Engineer: The target is a CbrC family protein from Eubacteriales: MIEKDDWRLRDDVEYLKNKEINPTDGEEITQYAKHLKKCIFCWEEVQDTPHQWWFIPEDLSCCICEECYNDFKELFNWKELDGYDIEWSQGDVKG

The starting nanobody, numbered sequentially along its chain, is: DVQLQASGGGSVQAGGSLRLSCVASQNTTPFLSVGWYRQVPGSQRERVALIFLTRIEYAGSVEGRFTISRDNAKNSIYLQMNNLKPEDSAVYYCRAALLEIYWGQGTQVTVSS

How does it sit?

Analyst: CDR2 lies across the target's N22, E28, Y32, I56 and L60, with CDR1 beside A33 and L60. CDR3 meets the target's acidic E58 and D59, while framework R47 forms salt bridges with its E20 and E58. Every structure and binding effect here is computed, and none is measured.

Engineer: In the model, does F52Q+R55L+L99H+I101Y tighten or loosen the complex?

Analyst: It loosens it, and no reliable pose emerges. Originally, binder F52 rests against the target's N22, I56 and L60, R55 and L99 make backbone-directed hydrogen bonds, and I101 touches the acidic loop. All change together, so blame can't be assigned.

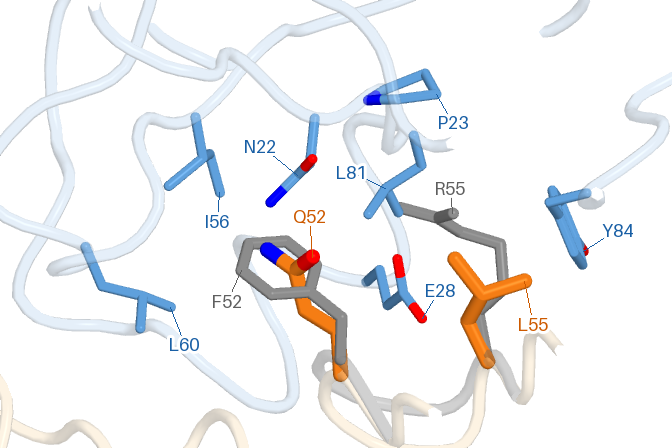
R55L and F52Q are overlaid on the earlier pose near target N22, P23 and L60, with old side chains gray, new ones orange and target residues blue. In every panel, a dashed line is a polar contact in that particular model; only those that persist from model to model count as bonds in the text.

Engineer: Which way does predicted binding move with R55I alone?

Analyst: Downward, again without a dependable pose. The arginine donates a hydrogen bond to the backbone of target P23 and touches I86. Isoleucine's shorter, nonpolar side chain can't make that bond, which may matter here.

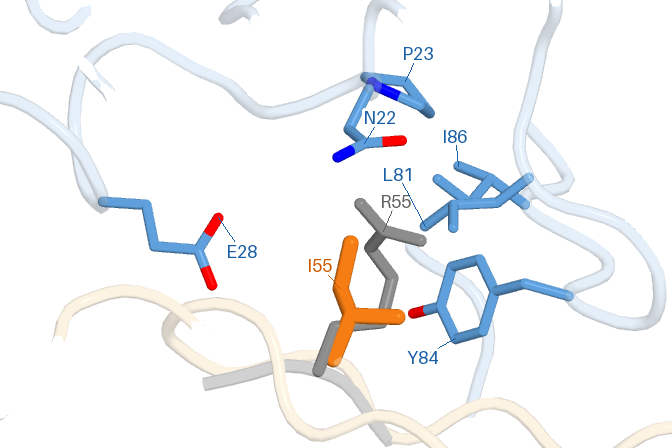
R55I is overlaid on the earlier pose near target P23 and I86.

Engineer: Does I101N reduce predicted binding?

Analyst: Yes, and the placement becomes uncertain. The CDR3 isoleucine lies against target E58 and D59. Although both are acidic, a polar asparagine apparently can't replace that nonpolar contact.

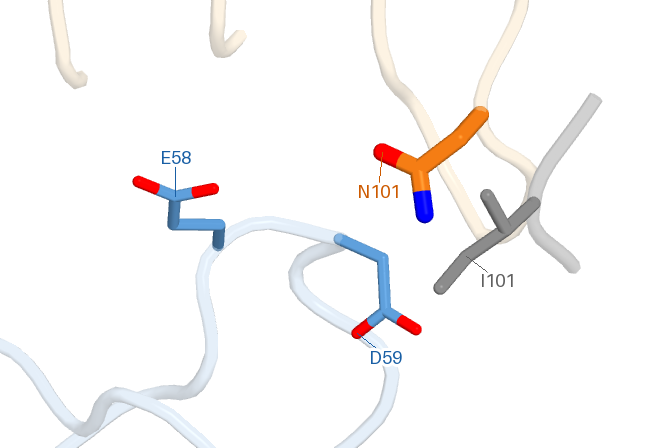
I101N is shown beside target E58 and D59.

Engineer: Would L53I disrupt binding in the model?

Analyst: No, it enhances it and becomes the baseline. This CDR2 position keeps its contacts with target E28 and L60 and adds Y32, although binder E57 loses touch with target Y84. Branching closer to the backbone seems to fit better against the helix bearing E28 and Y32.

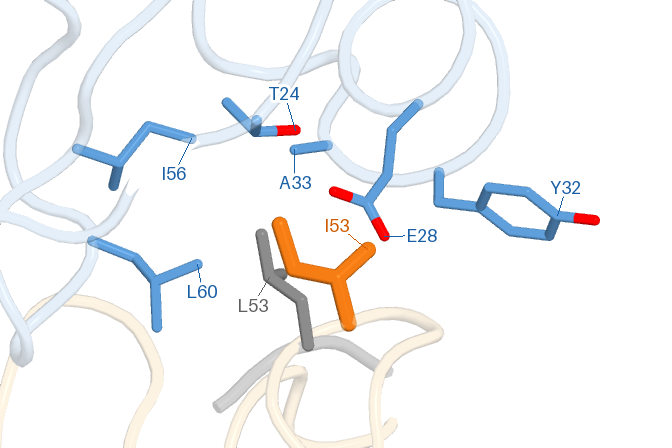
L53I is shown among target E28, Y32 and L60.

Engineer: Would you expect F52W to help the binder engage?

Analyst: Yes, it should help greatly, and it carries forward. Tryptophan retains phenylalanine's contacts with target N22, I56 and L60, reaches E58, and hydrogen-bonds to T24. The larger ring probably fills the site better while supplying an NH donor that phenylalanine lacks.

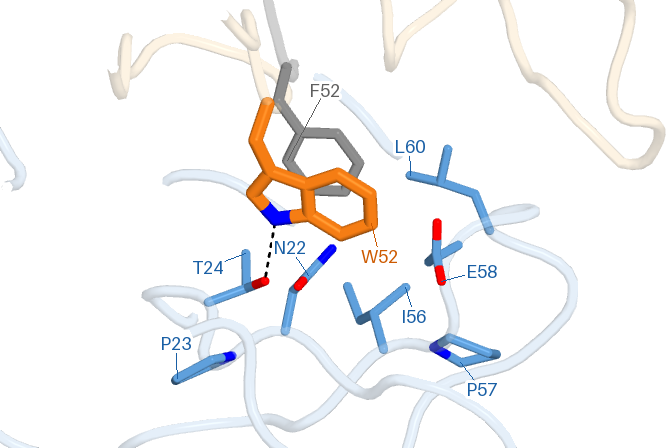
F52W is shown among target N22, T24, I56, E58 and L60.

Engineer: Is I101F a predicted upgrade over the baseline?

Analyst: No, a downgrade. Isoleucine now touches only target D59, whereas phenylalanine also reaches E58. Binder G60 gains a backbone hydrogen bond with target E87, but binder R95 stops lying against E58. The ring may crowd that arginine, though the contacts don't settle it.

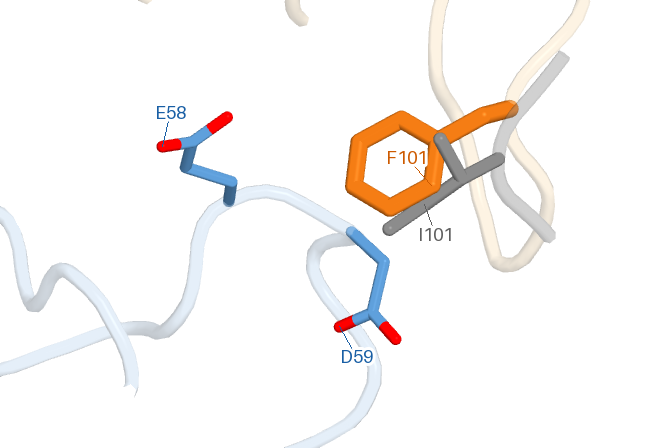
I101F is shown beside target E58 and D59.

Engineer: Does I53L+R55I+E57S+Y58M tighten or loosen the modelled complex?

Analyst: It loosens it greatly, and the binder sits differently. Position 53 trades target Y32 and L60 for T24, while position 55 gives up its bond to P23 and lies against L81 and G83. S57 bonds to target D82's backbone, and M58 finds no lasting partner. This step includes reversing an earlier gain, but no mutation is isolated.

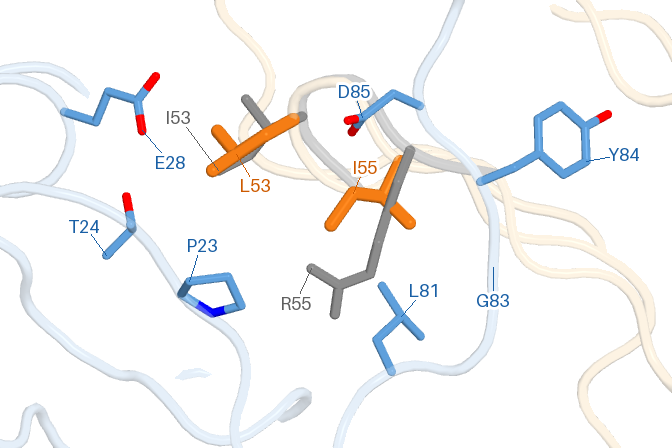
R55I and I53L are shown near target T24, E28 and L81, with the old binder overlaid on the new pose.

Engineer: What direction does predicted binding take with W52F+I53F+I56T+L98F?

Analyst: Sharply downward, with no trustworthy pose. Binder I56 and L98 only graze the target beforehand, whereas W52 and I53 are well seated. Losing the bond to target T24 and enlarging position 53 are plausible causes.

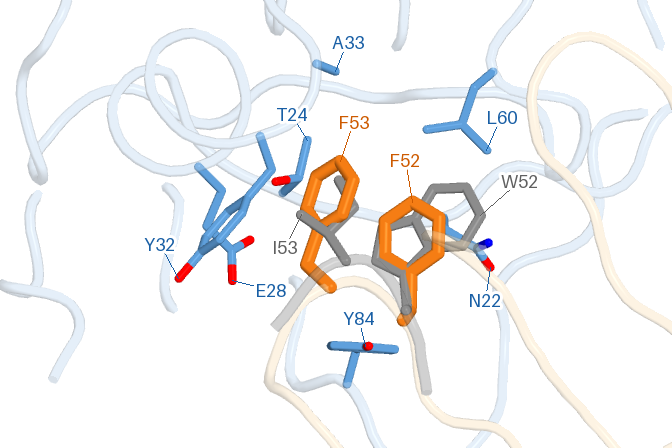
W52F and I53F are shown near target T24, E28, Y32 and L60.

Engineer: Does I53W on its own reduce predicted binding?

Analyst: Yes, severely, and the model can't place the binder with confidence. The space between target E28, Y32 and L60 accommodates isoleucine but is probably too small for tryptophan.

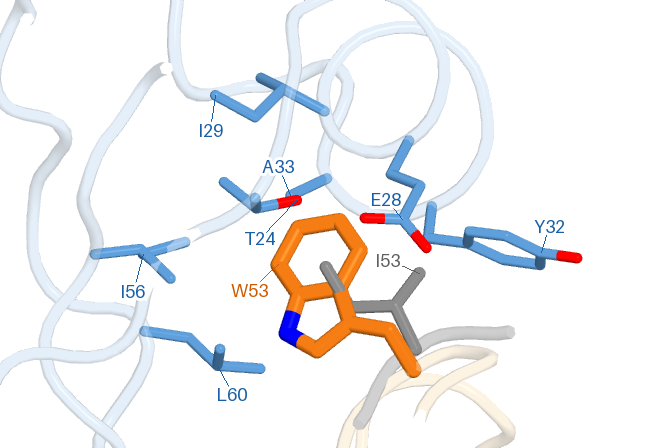
I53W is shown among target E28, Y32 and L60.

Engineer: Would L32I+Y58F+R95D+L99Q disrupt the modelled binding?

Analyst: Yes, badly, leaving no reliable pose. In the baseline, binder L32 contacts target A33 and L60, L99 pairs backbones with D59, and R95 forms a salt bridge with E58. Aspartate at 95 would turn attraction into repulsion, making it a suspect, though the other mutations may contribute.

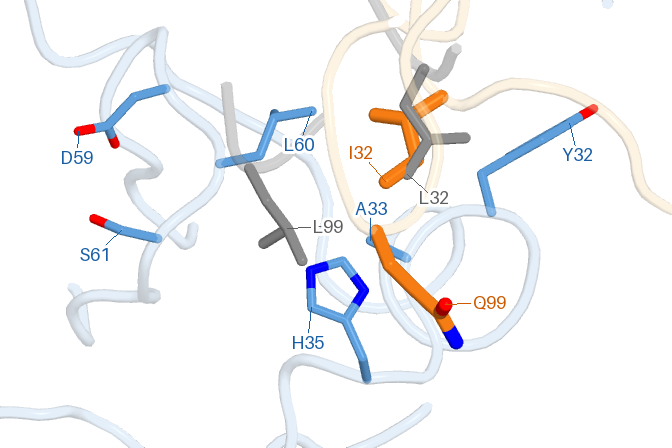
L32I and L99Q are shown near target A33, D59 and L60.

Engineer: Would you expect S33N to help engagement?

Analyst: Yes, it should, and it joins the baseline. The CDR1 serine only brushes target E58 and L60. Asparagine's longer reach likely explains the gain, since it hydrogen-bonds to E58's backbone.

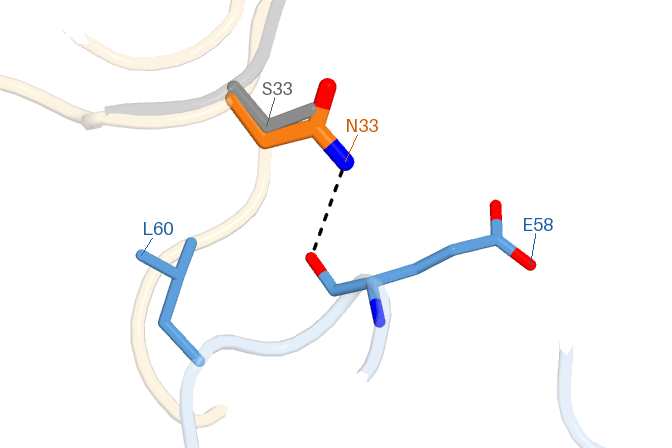
S33N is shown beside target E58 and L60.

Engineer: Is W52N an upgrade in the predictions?

Analyst: No, a major downgrade, with no settled pose. Asparagine can donate a hydrogen bond, but it presumably can't cover target N22, I56, E58 and L60 as the broad ring does.

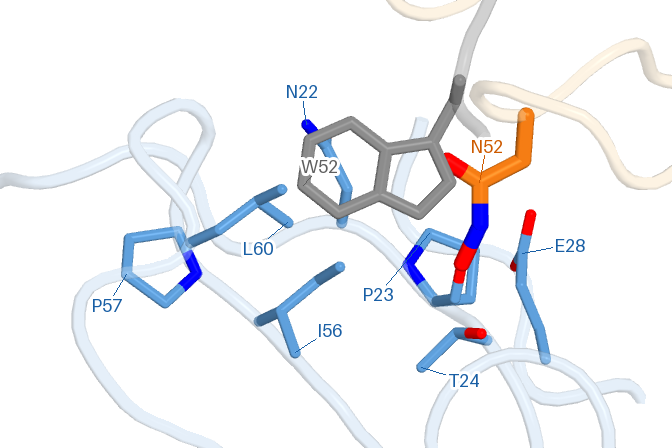
W52N is shown among target N22, T24, I56 and L60.

Engineer: Does L50Q tighten or loosen the computed complex?

Analyst: Neither to any clear degree, so the baseline stays. The CDR2 leucine touches target L81, while glutamine makes no persistent contact. That leucine contact seems to contribute little.

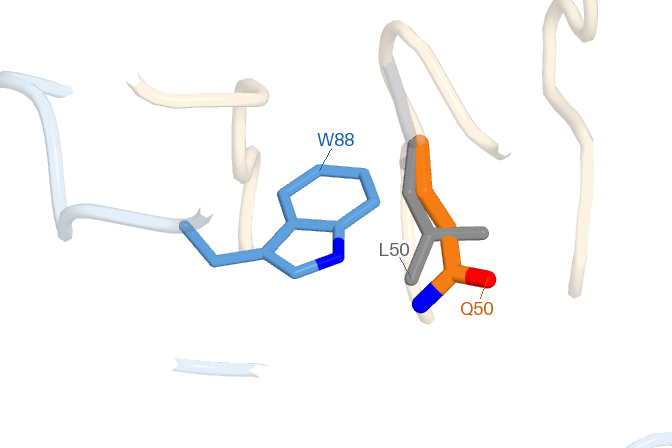
L50Q is shown near target W88, with the old binder overlaid on the new pose.

Engineer: Which way does T54Y move predicted binding?

Analyst: Steeply downward. The CDR2 threonine hydrogen-bonds to target E28 through both backbone and side chain, and rests against E28 and Y32. Tyrosine retains only Y32, perhaps because its ring is too bulky to sit close to the helix.

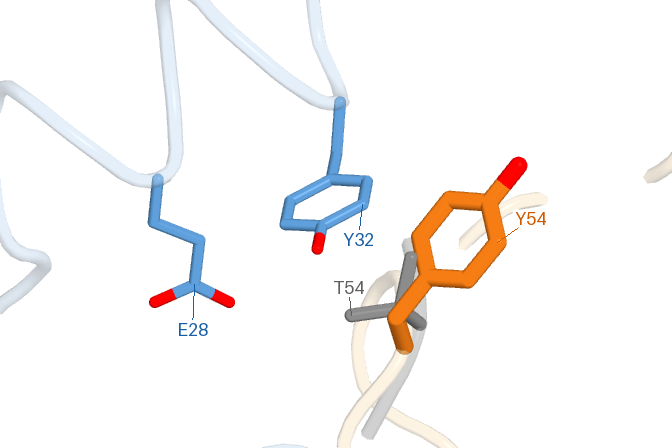
T54Y is shown beside target E28 and Y32.

Engineer: Does E100T reduce binding in the model?

Analyst: No, binding roughly holds, and the baseline is kept. Neither residue makes lasting target contact from this CDR3 position, so removing its charge apparently matters little.

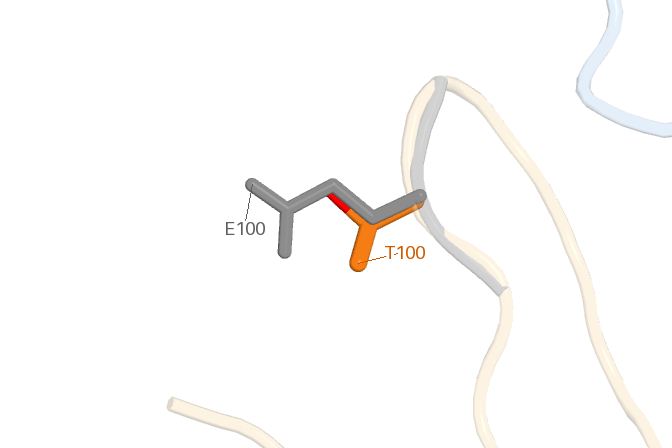
E100T is shown with the old binder overlaid on the new pose and no target residue close enough to draw.

Engineer: Would T28D+L50Q+E57R+Y58W disrupt predicted binding?

Analyst: No, it enhances it, and the whole set carries forward in a shifted pose. Binder E57 sits near the like-charged target D82, whereas R57 hydrogen-bonds to target N22 and L81's backbone and lies against L81 and I86. W58 meets target W88 and S89, where tyrosine had no stable contact. Binder Q50 and N33 now bond to target E58's side chain, while position 28 stays uninvolved. Binder R55 loses its bond to target P23, so that bond is dispensable in this pose. Charge relief and new contacts plausibly help, but no single mutation can take the credit.

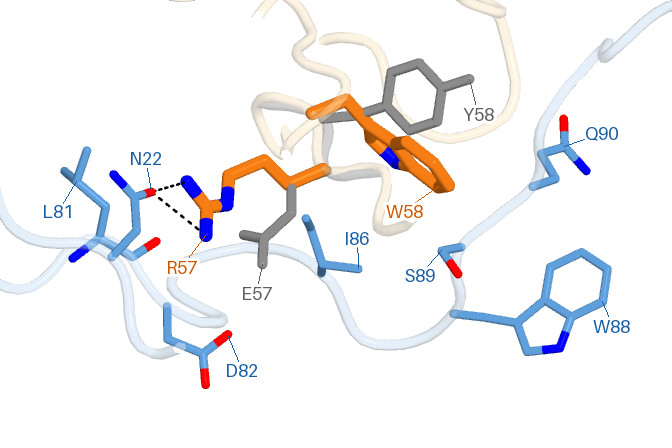
E57R and Y58W are shown near target N22, L81, D82 and W88, with the old binder overlaid on the new pose.

Engineer: Would you expect I53K to help engagement?

Analyst: No, it should hinder it greatly, and no convincing pose appears. Target E28 offers an opposite charge, but Y32 and L60 seem to favor compact nonpolar packing over a long, charged side chain.

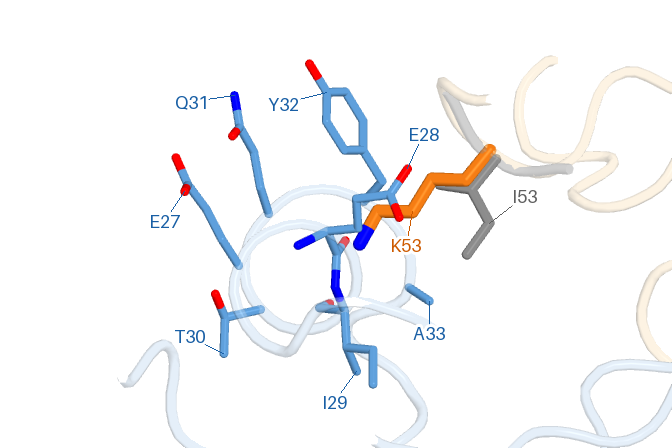
I53K is overlaid on the earlier pose near target E28 and Y32.

Engineer: Is W52Q a predicted upgrade?

Analyst: No, a large downgrade. Glutamine bonds to target P23's backbone and keeps I56, but loses N22, T24, E58 and L60. Binder N33 also loses a bond to E58. New contacts elsewhere, including a salt bridge from binder R55 to target D25, apparently can't replace the ring.

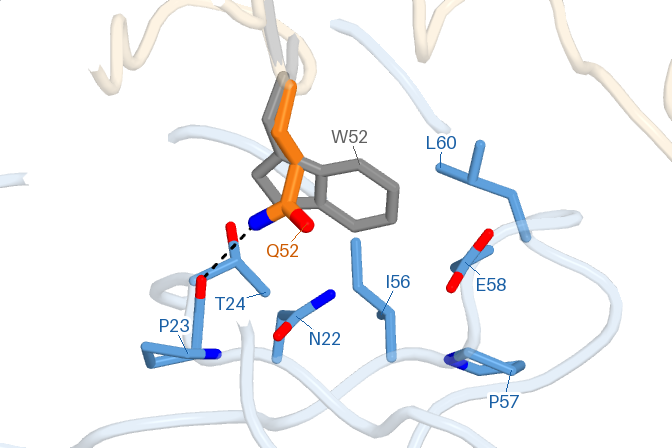
W52Q is shown among target P23, T24, I56 and L60.

Engineer: Does T54I tighten or loosen the modelled complex?

Analyst: Neither appreciably, so threonine stays. Isoleucine loses the hydrogen bonds to target E28 but still rests against E28 and Y32 and adds V93, while binder I53 loses E28. Extra packing may offset the bonds, suggesting that compact, branched shape matters more here than the hydroxyl.

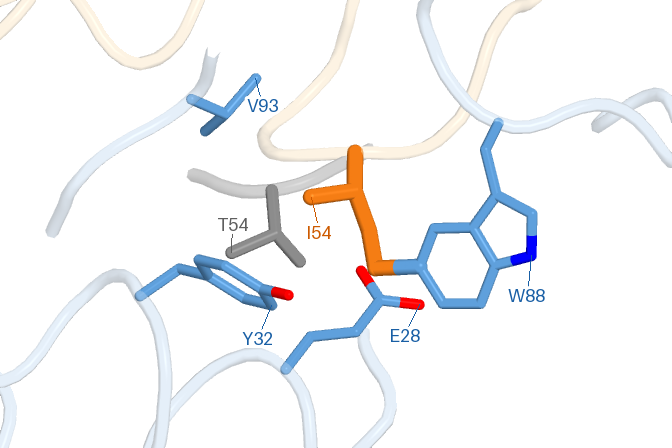
T54I is shown beside target E28, Y32 and V93.

Engineer: Which design comes out best overall?

Analyst: The one carrying T28D+S33N+L50Q+F52W+L53I+E57R+Y58W, predicted to bind far better than the start, with a confidently modelled interface: DVQLQASGGGSVQAGGSLRLSCVASQNDTPFLNVGWYRQVPGSQRERVAQIWITRIRWAGSVEGRFTISRDNAKNSIYLQMNNLKPEDSAVYYCRAALLEIYWGQGTQVTVSS

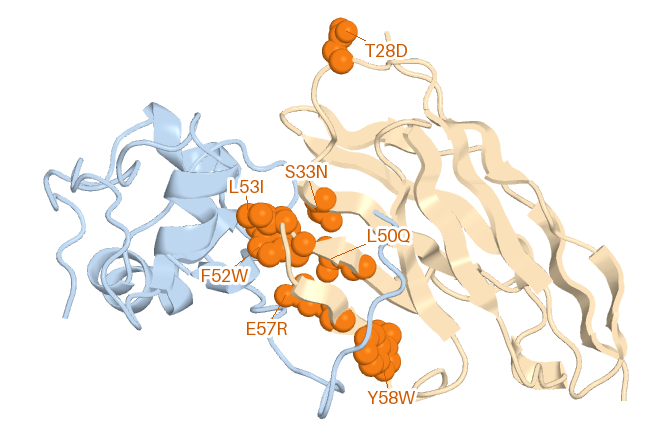
The final complex is shown with the target pale blue, the binder pale orange and side chains that differ from the start as orange spheres.

Engineer: What does this target want from a binder?

Analyst: The predictions favor a CDR2 core with tryptophan at 52, covering target I56 and L60 and bonding to T24. Beside it they favor isoleucine at 53 and a compact, branched threonine or isoleucine at 54, against the target's E28 and Y32.

Around target E58, the favored design offers hydrogen-bond donors, N33 and Q50, and positive charge from R95. Binder R47 pairs with target E20, while L32 and L99 hold the target's D59 and L60 loop. Binder R57 and W58 extend the interface toward target L81 and W88, though their support comes only from a combined step.

The predictions argue against smaller polar residues at 52, tryptophan or lysine at 53, tyrosine at 54, and asparagine or phenylalanine in place of I101. Swapping R55 for isoleucine also fares poorly in the starting design, and acidic residues facing the target's acidic loops are probably best avoided.